Q: The target is UPF0297 protein Clos_1665 from Alkaliphilus oremlandii.

Target sequence: MTDNLNFTMKFDLDKDKEKKAREIIFTVYQSLEEKGYNPTNQFVGYILSGDPTYITSHNNARSLIRQIERDELLEELLKSYLNTK

Starting minibinder: SRVERLARDVKAFLERYDRDGDPRFRPGGGREIELGEAAALAAAAFYYLYVERERLRRSARRDEERLRRLERLHAIVEREFLREIRAAEERARQ

Predicted starting complex, target first:
Amino acid sequence: MTDNLNFTMKFDLDKDKEKKAREIIFTVYQSLEEKGYNPTNQFVGYILSGDPTYITSHNNARSLIRQIERDELLEELLKSYLNTK
Amino acid sequence: SRVERLARDVKAFLERYDRDGDPRFRPGGGREIELGEAAALAAAAFYYLYVERERLRRSARRDEERLRRLERLHAIVEREFLREIRAAEERARQ
Repeated sequence: MTDNLNFTMKFDLDKDKEKKAREIIFTVYQSLEEKGYNPTNQFVGYILSGDPTYITSHNNARSLIRQIERDELLEELLKSYLNTK
Repeated sequence: SRVERLARDVKAFLERYDRDGDPRFRPGGGREIELGEAAALAAAAFYYLYVERERLRRSARRDEERLRRLERLHAIVEREFLREIRAAEERARQ
């Protein structure tokens, strides 16, 4: 009984984490464009430095990007890149 | 090594790219090519993963699972970055 609930919660967390990361990346990308930045250039700076000030505060994008690790960001960007190739 | 040489060239490129938006890249001291935005992002990912893998390898208490994950990601990113370099070299010949 408890084991089934924990198993279900574990699957939901994995799906939620991946979906959340993709939603964050999409929102951050759009927020950067809306503020007139080149989103790719800002992602480059953020990836290299870990400095969240590369990410605009517009639409809470800076707070959003802090919710994911750079390793997770890189993995999701790579998945997206490979899917469009 | 070849990877270490590429990492040094990429670091220099990324510094100019961040500072000036300079798309020019000369891998191995060879022909100068221009990297598009996707390739520049791949270069940044390549360099981050190179540095972080080196840091983890030198750590007294290594996180083996994280290192294995970064090794897998680095292999994929390196392959894709090299593909972008080759494509840019081919365009320069055309």

A: The structures and binding changes discussed here are all computational predictions, not measurements.

Q: Tell me whether V77A affects how the binder binds the target.

A: It seems to: predicted binding improves greatly, and this variant becomes the incumbent, the best design so far. In the binder's third helix, Val77 and its replacement both rest against target Leu78. Alanine keeps that contact with less bulk and suits a helix better, so it probably lets the two surfaces fit more comfortably.

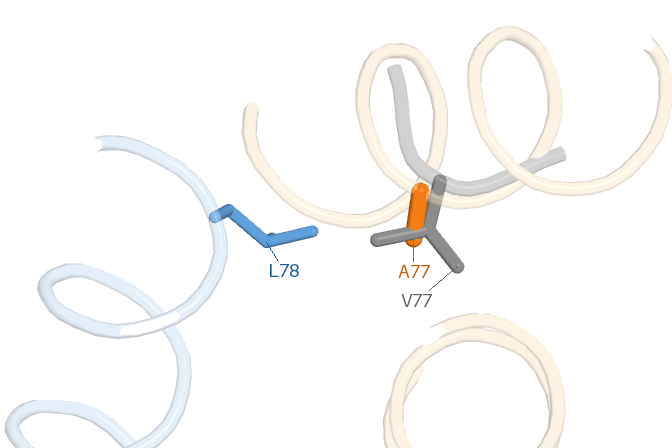
V77A beside target Leu78, with the old side chain gray, the new one orange and the target blue. Dashes in these pictures mark polar contacts in a single prediction; some don't hold up in repeat predictions, and the text doesn't count them.

Q: Judge the variant with Y17M, D18L and I76L: does binding drop?

A: No, it is predicted to climb slightly, and all three carry forward. In the binder's first helix, Met17 keeps target Val44 but gives up tyrosine's hydrogen bond to target Asn41. Binder Leu18 trades aspartate's hydrogen bond to target Tyr54 for nonpolar contact with Val44, while binder position 76 still meets target Leu78. Better hydrophobic packing may help, though no substitution is isolated.

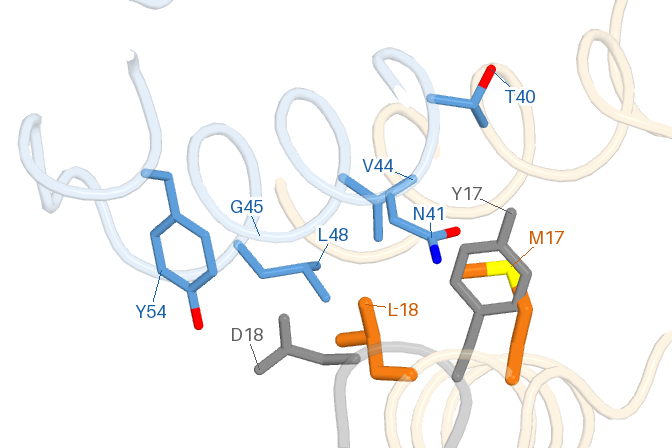
D18L and Y17M with target residues including Asn41, Val44 and Tyr54.

Q: True or false: with M17L, the binder no longer binds as well as the incumbent.

A: False; it is expected to bind about as well, so the incumbent stays. Binder Met17 lies against target Val44, whereas leucine only grazes Val44 and Asn41. Close packing here seems dispensable in this setting.

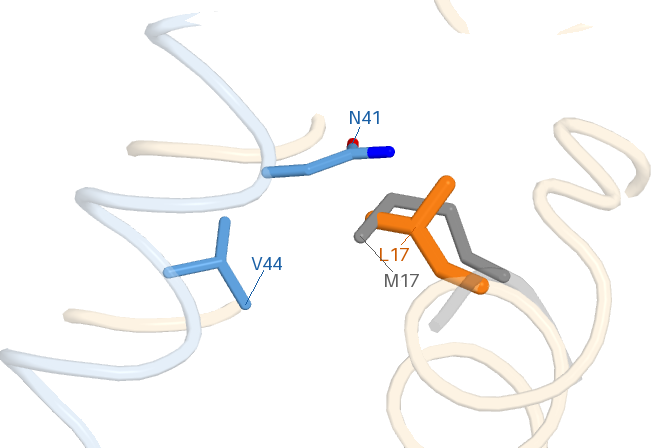
M17L near target Asn41 and Val44.

Q: Which better describes the variant with F25Y, A44L, L76E and A77V: stronger than the incumbent, or weaker?

A: Far weaker in the prediction, and it is set aside. No reliable bound arrangement emerges, so the new contacts are unknown. In the incumbent, binder Ala44 sits against target Val44 and Ile47, binder Leu76 and Ala77 meet target Leu78, and the binder's loop residue Phe25 has no steady partner. Restoring valine undoes a large gain, making it a likely contributor. Bulk at 44 or charge at 76 could add to the damage.

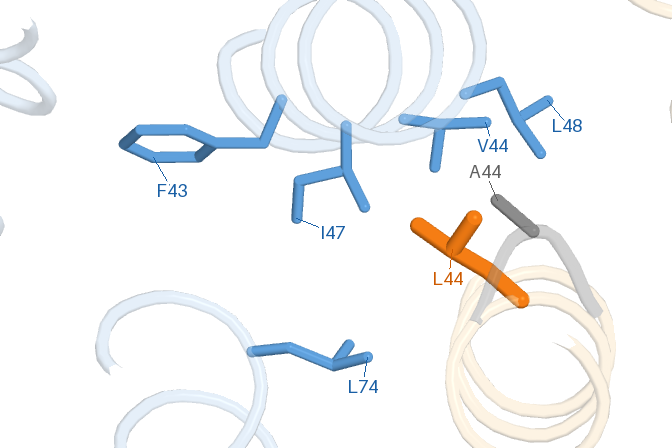
A44L among target Phe43, Val44, Ile47, Leu48 and Leu74.

Q: Tell me whether M17Y, L18A, A42I and A87E together affect binding.

A: They seem to: modelled binding improves slightly, giving a new incumbent. The restored binder Tyr17 spreads across target Thr40, Asn41 and Val44, while its smaller neighbour Ala18 only skims the surface. In the binder's second helix, Ile42 reaches target Tyr81, where alanine had just brushed target Leu82. Binder position 87 makes no steady contact either way. Broader coverage at 17 and 42 may explain the gain.

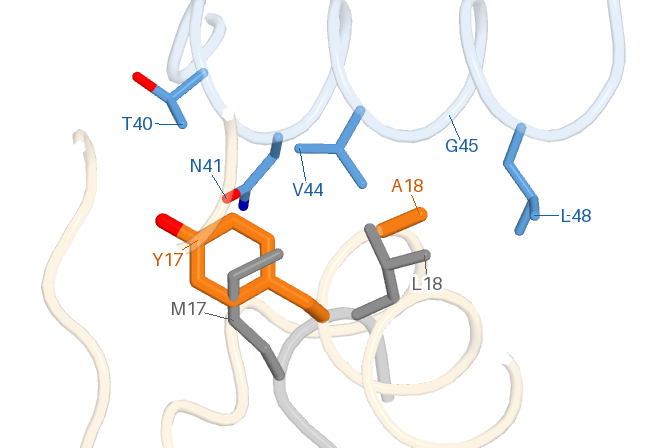
M17Y and L18A with target residues including Thr40, Asn41 and Val44.

Q: Judge the variant with Y17Q, A77L and R83D: does binding drop?

A: Yes, predicted binding drops sharply, and the incumbent stands. The binder cannot be placed on the target with confidence. Glutamine removes the ring that covered target Thr40, Asn41 and Val44, and leucine may crowd target Leu78, consistent with alanine beating valine at binder position 77. Replacing binder Arg83 removes a positive charge near target Lys85, but any benefit fails to rescue the combination.

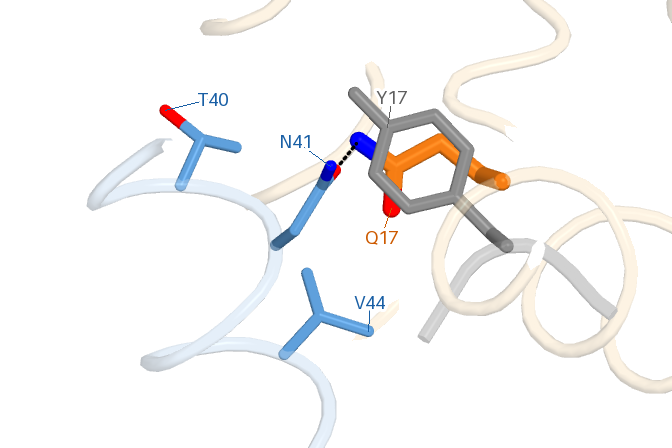
Y17Q with target Thr40, Asn41 and Val44.

Q: True or false: with E37G, the binder falls behind the incumbent.

A: False; computed binding is about equal, and the incumbent is retained. Glu37, in the binder's second helix, hydrogen-bonds to target Asn38 and leans on target Thr40. Glycine loses the bond and most of the contact, suggesting that this glutamate contributes little overall.

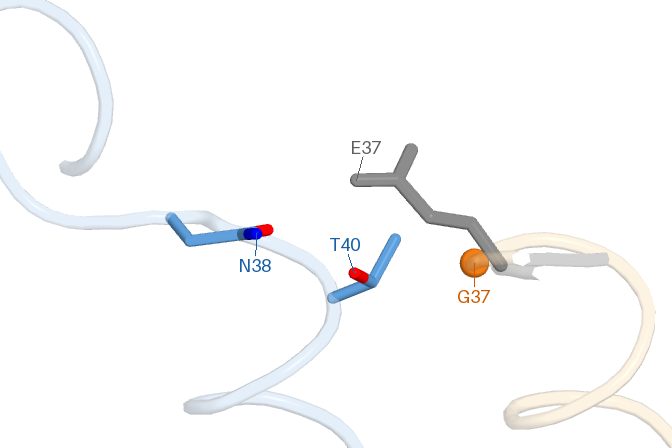
E37G beside target Asn38 and Thr40.

Q: Is the variant with I42Y, R72L and L76W a stronger binder than the incumbent, or a weaker one?

A: A much weaker one by prediction, so it is dropped. Replacing binder Arg72 removes a salt bridge to target Glu75. Binder position 42 shifts from target Tyr81 to Leu78, while binder Trp76 keeps leucine's partners, target Leu78 and Leu82. Two large rings may overcrowd that patch, but their effects cannot be separated from the change at 72.

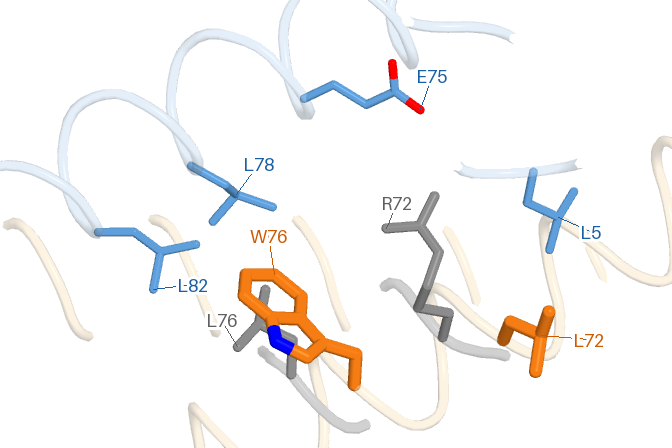
L76W and R72L with target Leu5, Glu75, Leu78 and Leu82.

Q: Tell me whether E37A, Y47I and R66H change binding.

A: They seem to: modelled binding weakens greatly, and none is kept. Binder Ala37 loses the hydrogen bond to target Asn38, a loss that glycine tolerated. Binder Ile47 still touches target Leu48, without tyrosine's broad ring, and binder His66 offers target Asp71 a hydrogen bond in place of a salt bridge. The latter two substitutions are the likelier causes, though the contacts hardly explain so large a fall.

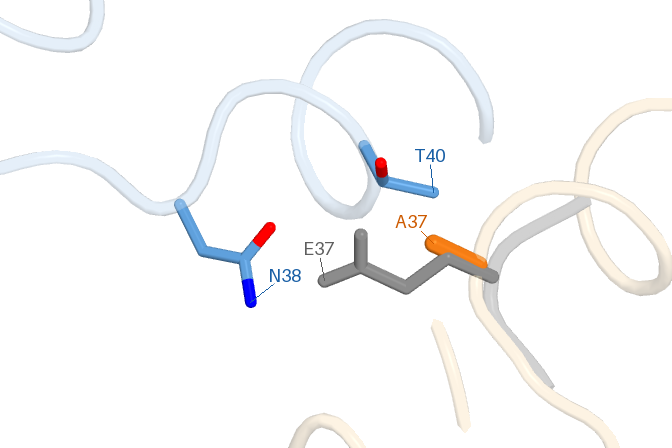
E37A beside target Asn38 and Thr40.

Q: Judge the variant with E37S, A45I and E80W: does binding drop?

A: Yes, it is predicted to drop, leaving the incumbent in place. Binder Ser37 keeps target Thr40 but loses the bond to Asn38. Binder Ile45 presses against target Leu77 and Leu78, where alanine made only light contact with the target. Binder Trp80 adds target Lys85 to its position's contacts with Tyr81 and Leu82. Meanwhile, binder Leu14 and Tyr17 lose their packing against target Val44. The added bulk may change how the binder sits, but the cause is unresolved.

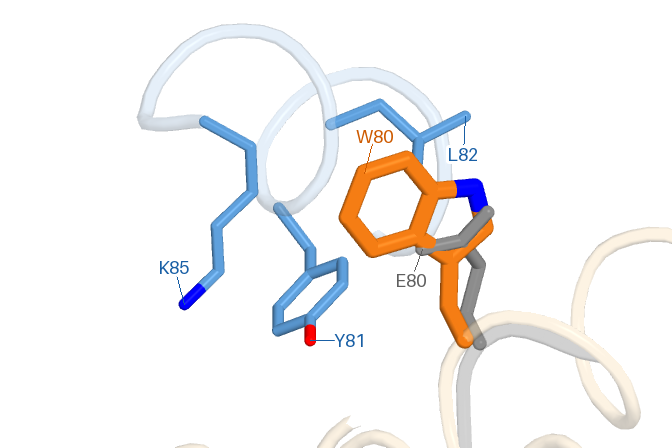
E80W with target Tyr81, Leu82 and Lys85.

Q: True or false: with K11M, A45M and L76V, the binder no longer matches the incumbent.

A: False; predicted binding is about the same, and the incumbent remains. Binder Met45 reaches target Leu74, Leu77 and Leu78, but the shorter binder Val76 loses Leu78 and only grazes target Leu82. Binder position 11 loses a faint contact with target Leu48. Gains and losses may cancel, and a larger residue at binder position 45 appears tolerable.

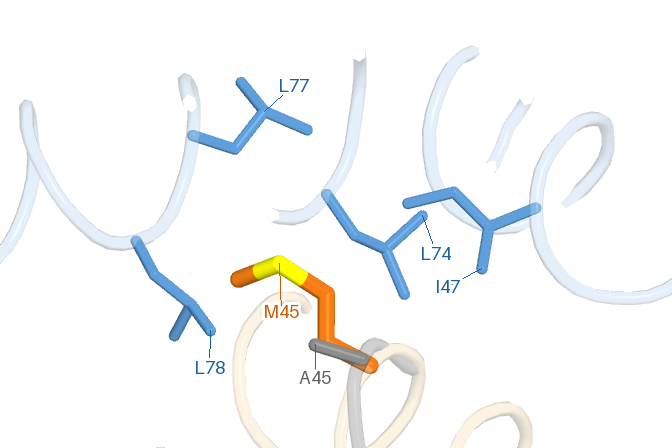
A45M among target Ile47, Leu74, Leu77 and Leu78.

Q: Which describes the variant with Y17L, P23V and E37P: stronger than the incumbent, or weaker?

A: Weaker, as modelled, so it is not carried forward. Binder Leu17 retains target Asn41 and Val44 but loses Thr40. Binder Pro37 touches Thr40 without bonding to target Asn38, and binder loop position 23 has no steady contact before or after. Leucine matched methionine at 17 earlier, but tyrosine's ring may matter more beside the small binder Ala18. That remains an inference.

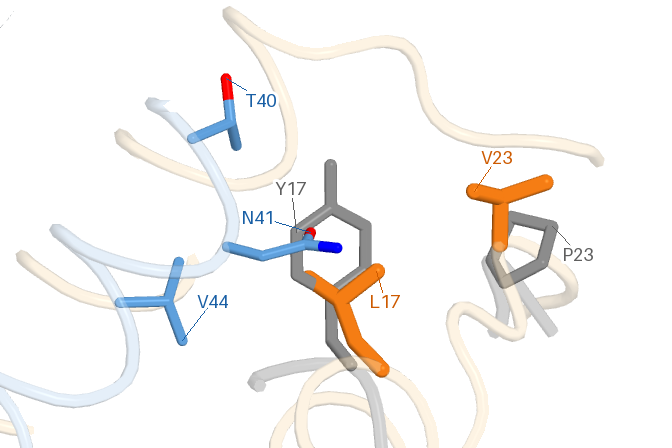
Y17L and P23V, with target Thr40, Asn41 and Val44.

Q: Tell me whether D20T, E37P and L49F affect binding.

A: They seem to: predicted binding improves slightly, and this becomes the incumbent. In the binder's second helix, Phe49 keeps leucine's contact with target Leu74 and extends to target Asp71. Binder Thr20 only brushes target Asn41, as aspartate did, and binder Pro37 again rests on target Thr40. The larger ring is a plausible contributor, though it is not isolated. The gain comes despite losing binder Tyr48's hydrogen bond to target Asp71 and binder Arg72's salt bridge to target Glu75, so neither looks essential.

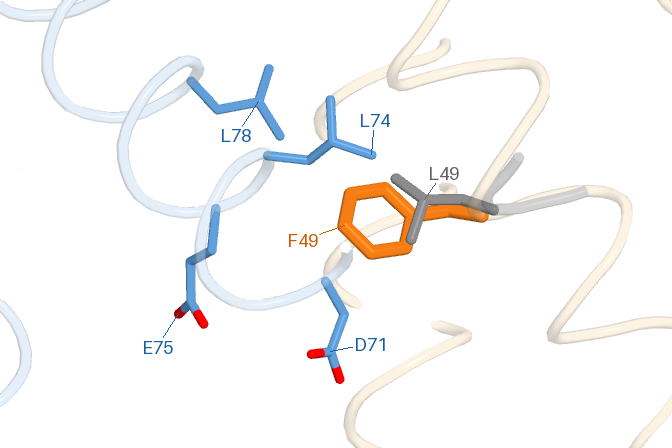
L49F with target Asp71, Leu74, Glu75 and Leu78.

Q: Judge the E15L variant: does binding drop?

A: No, computed binding holds steady, and the incumbent stays. At this position in the binder's first helix, both side chains lie against target Leu48. Glutamate's carbon stem may already supply what that contact needs.

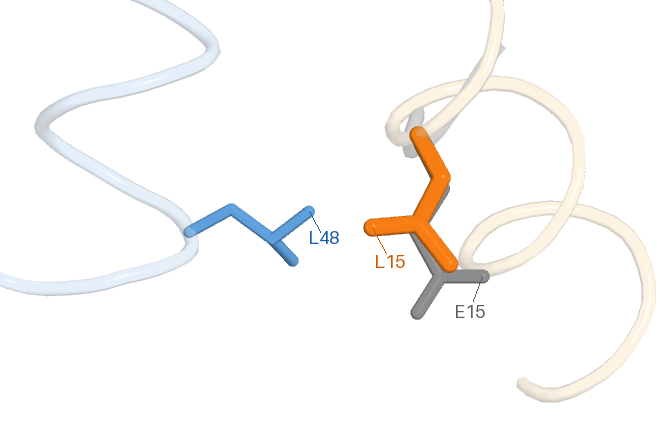
E15L beside target Leu48.

Q: Which design is best overall?

A: The one carrying D18A, D20T, E37P, A42I, L49F, I76L, V77A and A87E relative to the start. It is predicted to bind far better than the starting design, with a confidently modelled interface.

Its sequence: SRVERLARDVKAFLERYARTGDPRFRPGGGREIELGPAAALIAAAFYYFYVERERLRRSARRDEERLRRLERLHALAEREFLREIREAEERARQ

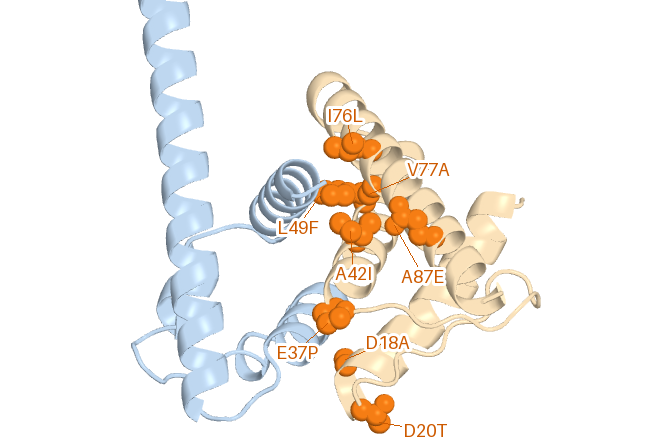
The final complex, with the target pale blue, the binder pale orange and side chains that differ from the start as orange spheres.

Q: What does this target want from a binder?

A: The predictions favor closely fitted nonpolar packing over two helical patches. On the patch containing target Leu74, Leu78, Tyr81 and Leu82, the clearest preference is a small alanine at binder position 77. The binder's larger Ile42, Tyr48, Phe49 and Leu76 cover the surrounding surface, though their individual contributions are uncertain.

On the other patch, the favored design sets the binder's aromatic Tyr17 and Tyr47, its Leu14, and its small Ala18 and Ala44 against the target stretch from Thr40 to Leu48. It also pairs charges: binder Arg69 with target Asp71 and Glu75, and binder Glu84 with target Lys85. Binder positions 15 and 37 appear tolerant.

The predictions argue most directly against enlarging binder position 77. Combined substitutions also suggest caution with bulk at 44 or 80, charge at 76, large rings at both 42 and 76, and replacing binder Tyr47 or Arg66.